Client: The target is a lipid kinase of the diacylglycerol kinase family, from Cytophagales: MKALHTVSSKKRVLFIVNPRSGTRSKTGIQELIRANVPAEYFDYQIEFTKAGGHAIELSAKAAAEGIEYVVAVGGDGTMNEVAQSLLYTSSTLGIIPMGSGNGLARDLNIPLAAMSALRLLVEGKKICIDSCTLNDRPFFCTAGVGFDAHIGQCFSMQKKRGFQTYVQTTLWEYANYQPETYRLQIDGKWIEKKAFLISFANAAQYGNNAYIAPKASMQDGLIDVCLLRPFPAVQAINMGVKLFNRTIDGSAYMHIWRAPSVRVERKAPAPVHIDGEPCLMEETLTVKVRPNSLNVLVP

The starting minibinder is: MSKEDDEFFDEFFKDNKNFIGVFEFLLKAYLQMSKEERKKYLEDNKKYFNEEVKKVLSIAIDAVYDYFEEVTFDENGVTIKPKK

This is the structural model for those sequences.
């Protein structure tokens, strides 16, 4: 039995692992952590997620218990869920990227090799980054309206699953999609523009080295409002290159504003996405930056 | 098209939810290219595309040609003609 005045010097860590990310087995992930996390300095536990939303619960419990490091092991979805529960807490988000996109990890210069990412527990530093909200829903990378949110909603509503259904739905909806006109209030000024989509970017990339907002920063208290005008379909070839070579902000079809908040008005309730997750929202949208709301472990 | 391809696709987008918008740009670009043009496009940009993105695009192209007789792009957008 431990005396009440005895205090452990070990730092507490919870690893929250999506067991379906990457190619490693549960045993392989446990062995990787054991081999790379010094037990003389860290007291750690490993929890595997069972369903969407489970990482949110595990992370919230860890933060309430005062666990110093809550480490997301997986892709961007796992990182989003873990991070949501750490906002304005003393807990620090760690990131072990196991997915293929890894937008948040890439923007933070987190090593993509898992052993190197684990070493940040010893060698890394804590920083504080911004998070954002869309109508009080938190996001860390991007949120958006327009065609990509529309397609995401259509896909989520399909009874059939799989890539064939997604591809067929995407082409059908693209052929029939009518770009909307949006009213945006940025820095007190109203702008009215027709847009194929609008992305609200805290992070520079969507993942997989695709950059929607090449100059975005997660530490400047600003969000990039990326409005893509309707464009001829042939321009998709050039747009595709520009997303990956970090020059999309130079396209004649892209308009980017940077602001601490933006209000968006549209004619009717319609889909949005929040870090890629679709949902239906009302016609008035407010996007806000929450400066310095999340502690993260980086190189 | 196999069960393994469906499972790969589902896991890819589960881990890369923000990539849906990028995927549609790449799919539109690919559908406007010949097979030779696609090979050149991948080779010219190989440092940007990982193997999973290449696999997703390959599976998607095969699905388009399995389902649609014709996909045509013009100033009005995309016109699709499904197979009978």
């Amino acid at each position: 039995m431990k005396a009440l005045h005895t205090v452990s010097s070990k730092k507490r860590v919870l690893f929250i692992v999506n067991p379906r990310s990457g190619t490693r087995s549960k045993t392989g992930i446990q062995e990787l952590i054991r081999a790379n996390v010094p037990a003389e300095y860290f007291d750690y536990q490993i929890e595997f997620t069972k369903a969407g939303g489970h990482a949110i619960e595990l992370s919230a419990k860890a933060a309430a218990e005062g666990i110093e490091y809550v480490v997301a092991v997986g892709g961007d979805g796992t990182m989003n869920e873990v991070a949501q529960s750490l906002l304005y807490t003393s807990s620090t988000l760690g990131i072990i990227p196991m997915g293929s996109g890894n937008g948040l990890a890439r923007d933070l210069n987190i090593p993509l090799a898992a052993m190197s990412a684990l070493r940040l527990l010893v060698e890394g530093k804590k920083i504080c980054i911004d998070s954002c909200t869309l109508n009080d829903r938190p996001f860390f990378c991007t949120a958006g309206v327009g065609f990509d949110a529309h397609i995401g909603q259509c896909f989520s509503m399909q009874k059939k699953r799989g890539f064939q259904t997604y591809v067929q739905t995407t082409l059908w909806e693209y052929a029939n999609y009518q770009p909307e006109t949006y009213r945006l209030q940025i820095d007190g000024k109203w702008i009215e523009k027709k847009a194929f989509l609008i992305s609200f970017a805290n992070a520079a990339q969507y993942g997989n080295n695709a950059y929607i907002a090449p100059k975005a920063s997660m530490q400047d208290g600003l969000i990039d409002v990326c409005l893509l005008r309707p464009f001829p379909a042939v321009q998709a070839i050039n747009m595709g290159v520009k997303l990956f070579n970090r020059t999309i902000d130079g396209s004649a079809y892209m308009h980017i504003w940077r602001a601490p908040s933006v209000r968006v008005e549209r004619k009717a309730p319609a889909p949005v996405h929040i870090d890629g997750e679709p949902c239906l929202m009302e016609e008035t949208l407010t996007v806000k930056v929450r400066p310095n709301s999340l502690n993260v472990l980086v190189p | 098209m196999s069960k393994e391809d469906d499972e790969f696709f589902d896991e890819f987008f589960k881990d890369n939810k923000n990539f849906i918008g990028v995927f549609e740009f790449l799919l539109k670009a690919y559908l406007q290219m010949s097979k030779e043009e696609r090979k050149k496009y991948l080779e010219d940009n190989k440092k940007y595309f990982n193997e999973e993105v290449k696999k997703v695009l390959s599976i998607a192209i095969d699905a388009v040609y399995d389902y649609f007789e014709e996909v045509t792009f013009d100033e009005n957008g995309v016109t699709i003609k499904p197979k009978k």

What is the site like?

Consultant: The binder's second helix lies along a largely nonpolar surface that includes target F147, Y166, L171, Y174 and F244, with polar target residues such as T142 and N208 nearby. Edits are always in the binder, and residues numbered above 84 are the target's. Every binding verdict here, like every structure, is computed rather than measured.

Client: Real talk, is K28V bad news for binding?

Consultant: No, good news: predicted binding rises sharply. Valine keeps the lysine's contacts with target Y174 and A236 and adds A233. A compact, uncharged side chain probably suits this nonpolar patch. This mutant becomes the working design.

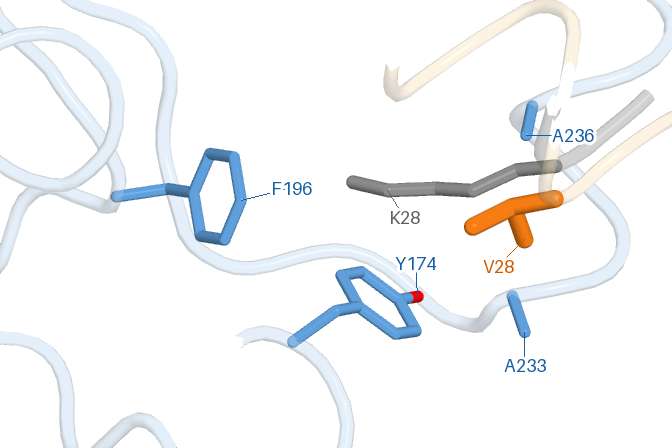
K28V beside target Y174, A233 and A236, with the old side chain gray, the new one orange and target residues blue. Only one of the repeated predictions is pictured each time, with dashes for its possible hydrogen bonds; the description keeps to bonds found in a majority of the models.

Client: Does L26G+L31Y bind less or more avidly than the working design?

Consultant: Far less avidly, by prediction. Binder L26 rested against target G240 and F244, and L31 against L171, but the mutant cannot be placed reliably. Glycine may cost packing and helix stability, or tyrosine may be too bulky. Both leucines stay.

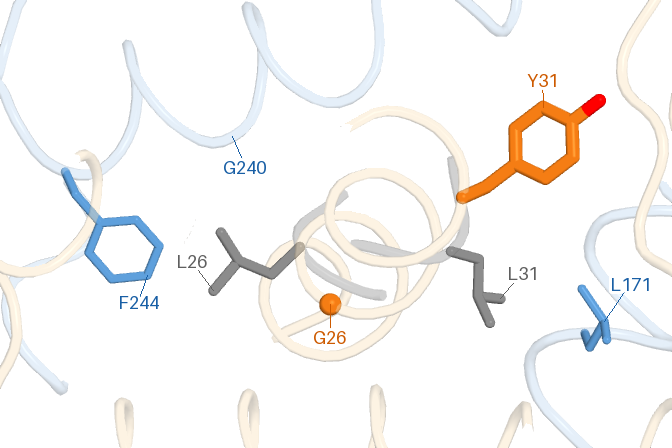
L26G+L31Y with target L171, G240 and F244.

Client: How does D6Y+E24A+Y67F look for binding?

Consultant: Promising: modelled binding improves. Y6 settles against target F163, which aspartate only grazed. A24 keeps F147 and loses F196, while F67 adds F163 and Q164 to its Q168 contact. Removing charge near aromatic rings may help, though no edit is isolated. All three enter the working design.

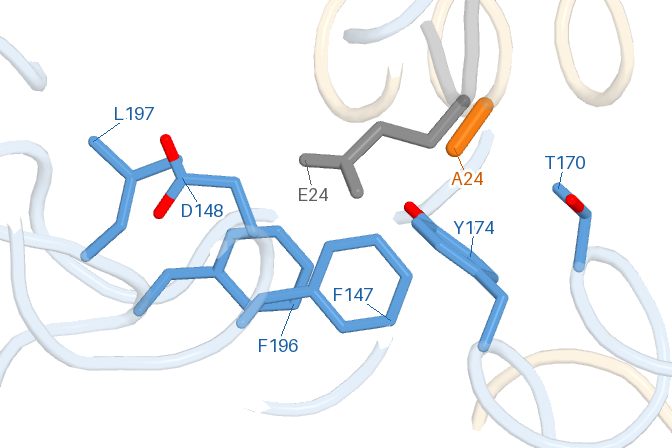
E24A with target F147, T170 and F196.

Client: Does A24S+I80L retain less affinity than the working design?

Consultant: No, predicted affinity is about the same. Serine still meets target F147, and leucine still meets L171 and W172, so these conservative edits seem tolerated. Neither is kept.

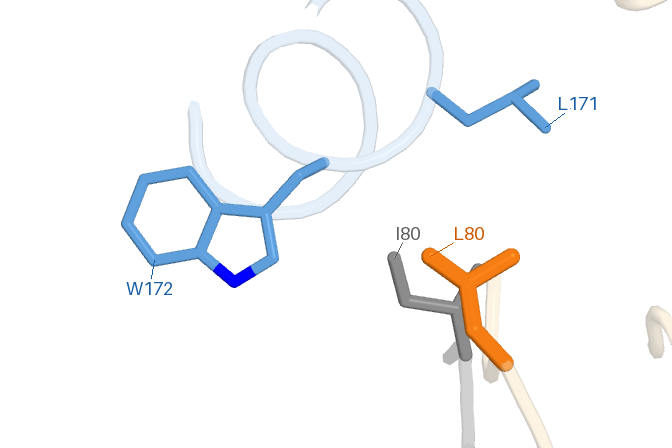
I80L with target L171 and W172.

Client: Is F19Y+G21Y+Q32F bad news?

Consultant: Yes, predicted binding suffers badly, and no dependable bound arrangement emerges. Binder F19 lay against target N208, A210 and F244, G21 skimmed D148, and Q32 hydrogen-bonded to the backbone of A233 and V234. A ring replacing glycine could crowd the interface, but any of the edits may be responsible. None is kept.

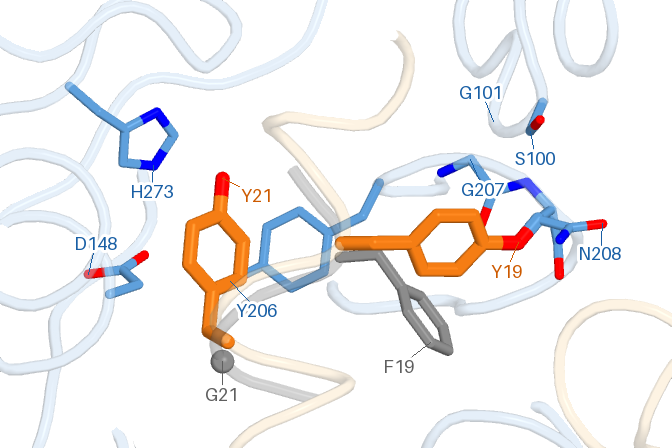
F19Y+G21Y with target D148, Y206 and N208.

Client: Would F9I+I59V bind less or more avidly?

Consultant: About equally avidly, as modelled. Both positions keep target F163, although I9 loses the phenylalanine's contacts with Y166 and V167. Smaller nonpolar groups appear adequate here. The working design stands.

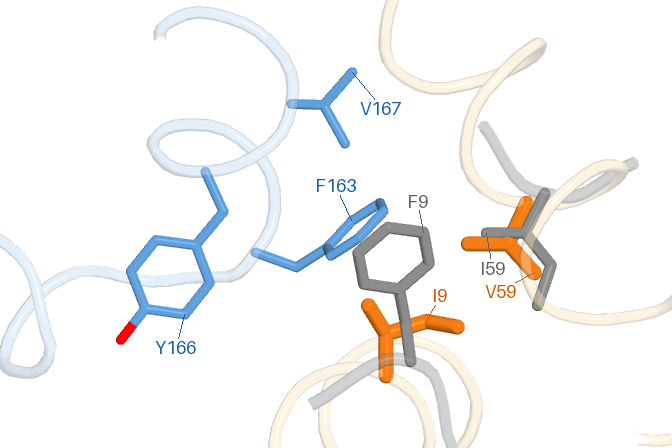
F9I+I59V with target F163, Y166 and V167.

Client: How does Y6D+F67Y+I80F look?

Consultant: Poor; predicted binding deteriorates. D6 trades packing against target F163 for a hydrogen bond to its backbone and contact with G162. Y67 keeps only Q168, losing F163 and Q164, while F80 meets L171 and W172 as isoleucine did. Lost aromatic packing or added bulk could explain it. The mutant is set aside.

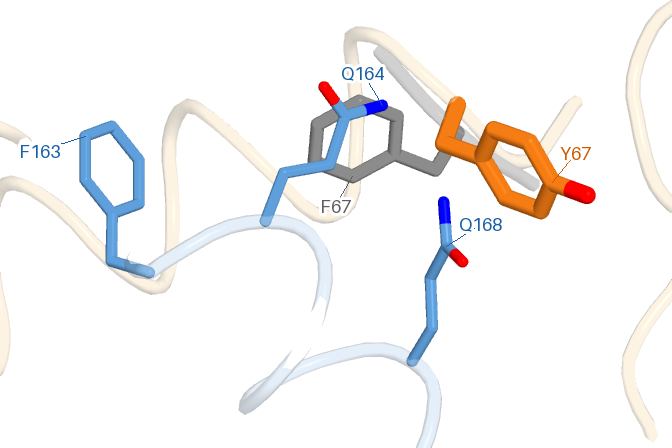
F67Y with target F163, Q164 and Q168.

Client: Does L26M+I59K+A60I retain less affinity?

Consultant: No, computed affinity is roughly level. M26 keeps target F244, K59 keeps F163, perhaps through its hydrocarbon stem, and I60 only brushes F163, much as alanine did. The main contacts survive, but the edits are not adopted.

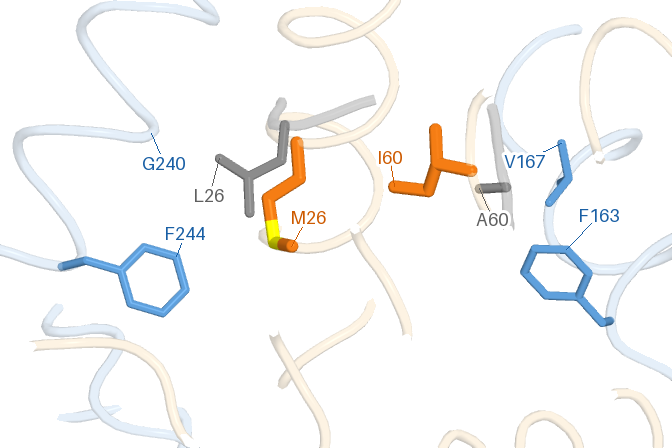
L26M+A60I with target F163, V167 and F244.

Client: Frankly, is N50Y+F73D bad news for binding?

Consultant: Yes, binding is expected to suffer. Y50 gives up the asparagine's hydrogen bond to target N208 for one to R106, and lies against R106, N208 and N209. D73 loses the phenylalanine's contact with A233 and finds no stable partner. The gains apparently fail to cover the losses, so neither edit stays.

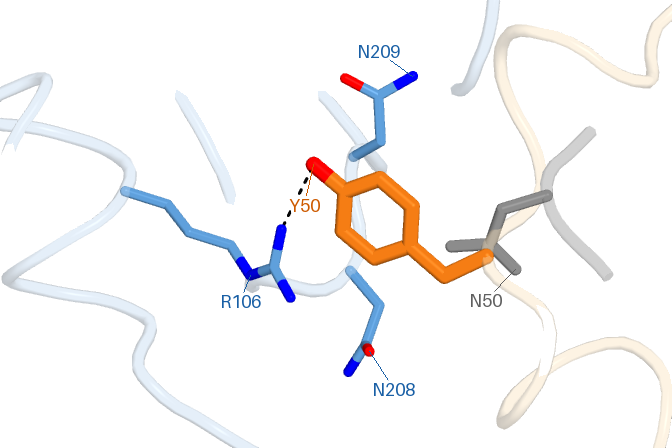
N50Y with target R106, N208 and N209.

Client: May I ask whether V64D binds less or more avidly?

Consultant: More avidly, by prediction. This binder loop position grazes target V167 and L171 as valine, and Q164 and V167 as aspartate. Small gains and losses appear elsewhere, but the contacts don't clearly explain the result. V64D joins the working design.

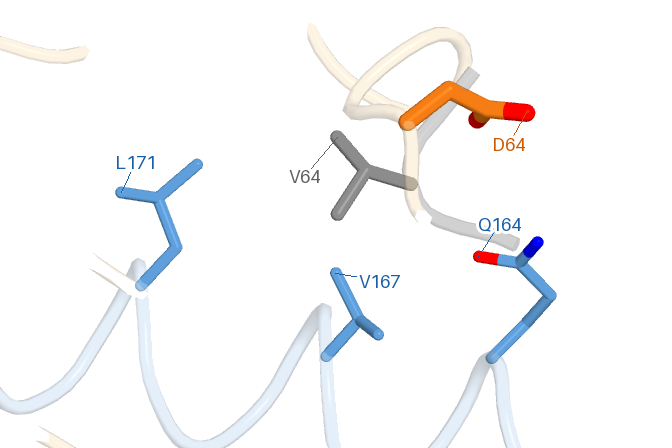
V64D with target Q164, V167 and L171.

Client: What is the outlook for N18Q+Y48M+D64H?

Consultant: Very poor; modelled binding falls steeply. Q18 keeps the hydrogen bond to target T142 and contact with D275, but exchanges G276 for Y206. M48 holds F244 and N245 while losing V241. H64 remains peripheral, yet removes the aspartate just favored. The blame can't be divided, and all three are dropped.

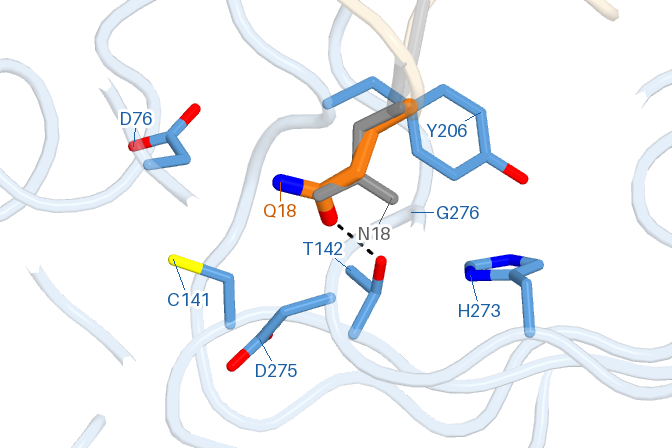
N18Q with target T142, Y206, D275 and G276.

Client: Does Y6D+V78I retain less affinity than the working design?

Consultant: No, it is predicted to hold more. I78 keeps target Y174 and A175 and also reaches L171 and A233. D6 keeps G162 and adds a hydrogen bond to the backbone of F163. Fuller nonpolar packing, the new bond or both may contribute. Both edits are carried forward.

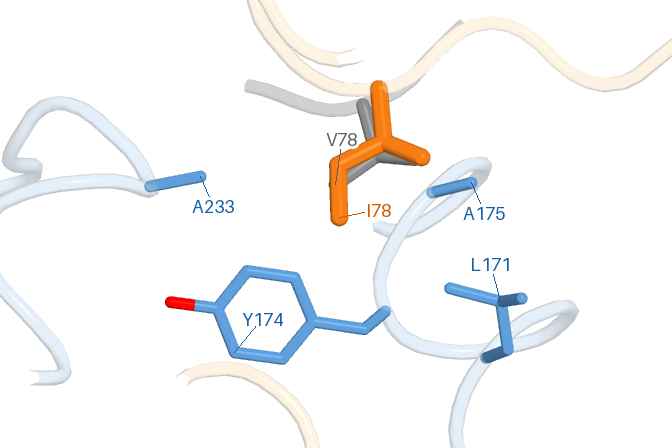
V78I with target L171, Y174, A175 and A233.

Client: Is F9I+D15S+V28L bad news for binding?

Consultant: Yes, predicted binding suffers. I9 retains target F163 and Y166, and position 15 still only skims S100. L28 keeps Y174 but shifts from A236 to T170 and L171. Leucine may be too long for the space valine fills, though the other edits cloud that inference. The working design is unchanged.

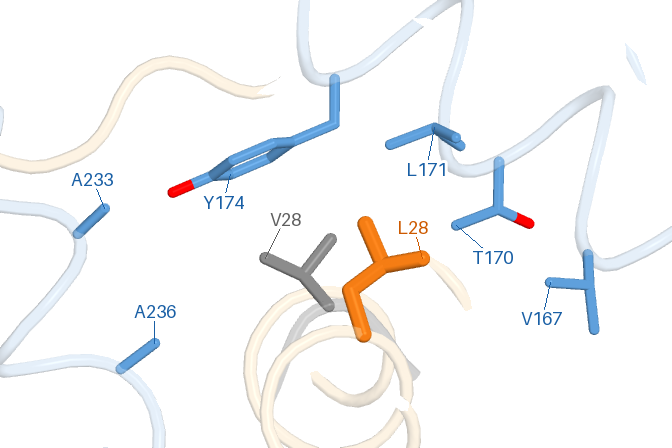
V28L with target T170, L171, Y174 and A236.

Client: Does F68Q bind less or more avidly?

Consultant: Less avidly, as computed. The phenylalanine lay across target Q168, L171 and W172, whereas glutamine makes no lasting contact. A flexible polar group seems a weak substitute for a ring on this surface, so F68 stays.

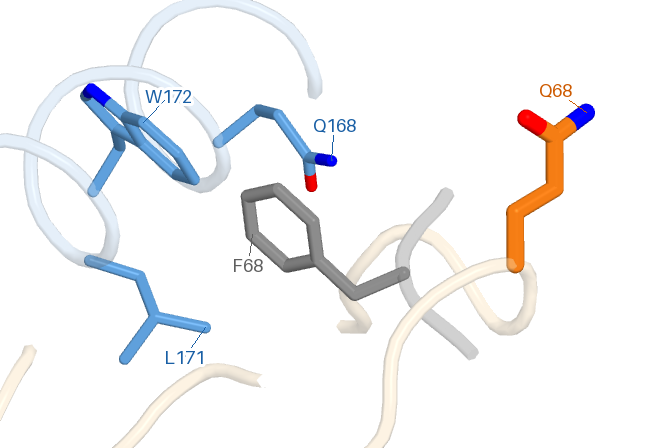
F68Q with target Q168, L171 and W172.

Client: How does Y41H look for binding?

Consultant: Poor; predicted binding weakens. Tyrosine touched target I237 and V241 and hydrogen-bonded to the I237 backbone. Histidine keeps only V241, probably because it is too short to make that bond. Binder N18 also loses its bond to target T142. Y41 stays.

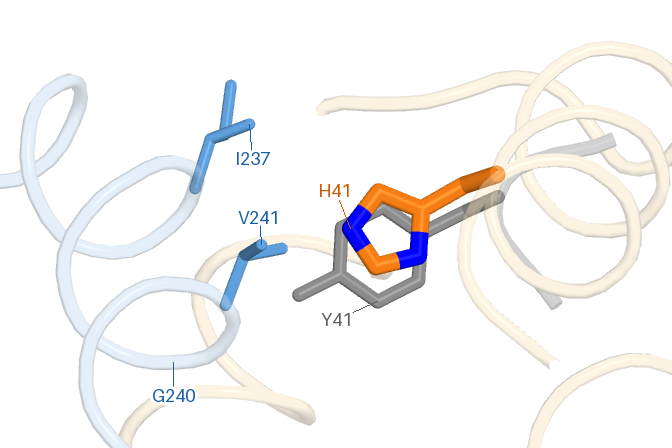
Y41H with target I237, G240 and V241.

Client: Does D15L+A63G retain less affinity?

Consultant: Yes, it is predicted to retain less. L15 loses the aspartate's faint contact with target S100, and G63 only grazes F163, against which alanine packed. The missing methyl group or a looser loop may matter, but the edits aren't separated. Neither is kept.

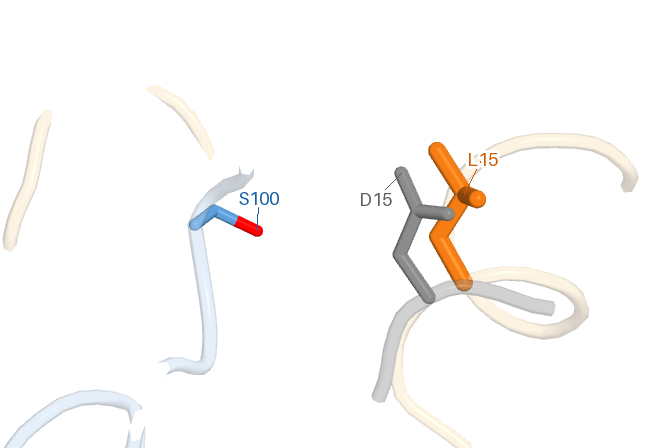
D15L with target S100.

Client: Which design comes out best overall?

Consultant: The one carrying E24A+K28V+V64D+Y67F+V78I, with position 6 back at its starting aspartate. It is predicted to bind far better than the start: MSKEDDEFFDEFFKDNKNFIGVFAFLLVAYLQMSKEERKKYLEDNKKYFNEEVKKVLSIAIDADYDFFEEVTFDENGITIKPKK

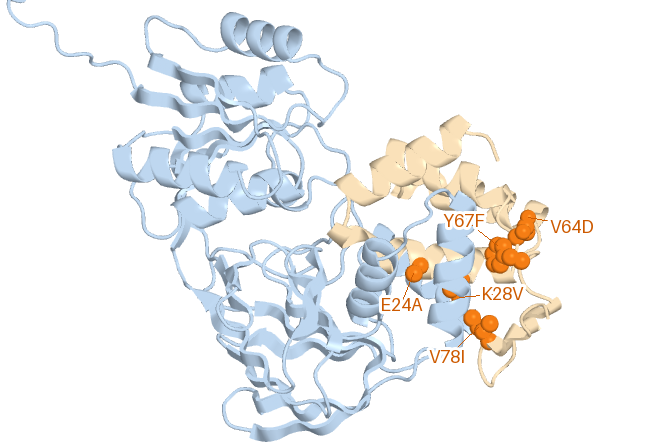
The whole final complex, with the target pale blue, the binder pale orange and side chains that differ from the start as orange spheres.

Client: So what does this target want from a binder?

Consultant: The predictions favor a closely fitted nonpolar face on the binder's second helix. That means a small residue at 24 against target F147, compact valine at 28 against Y174 and A236, and leucine or perhaps methionine at 26 beside F19 against F244. Around target L171, they favor nonpolar side chains at 31, 78 and 80 and phenylalanine at 68.

They also favor tyrosine at 41, reaching the target I237 backbone, and aspartate at 64, for unclear reasons. Binder N18, Q32 and N50 supply hydrogen bonds that look worth preserving, although each changes only alongside other edits.

Single edits argue against lysine at 28, histidine at 41 and glutamine at 68. Combined edits suggest avoiding glycine at 26 or 63, and new aromatic bulk at 21, 31 or 32.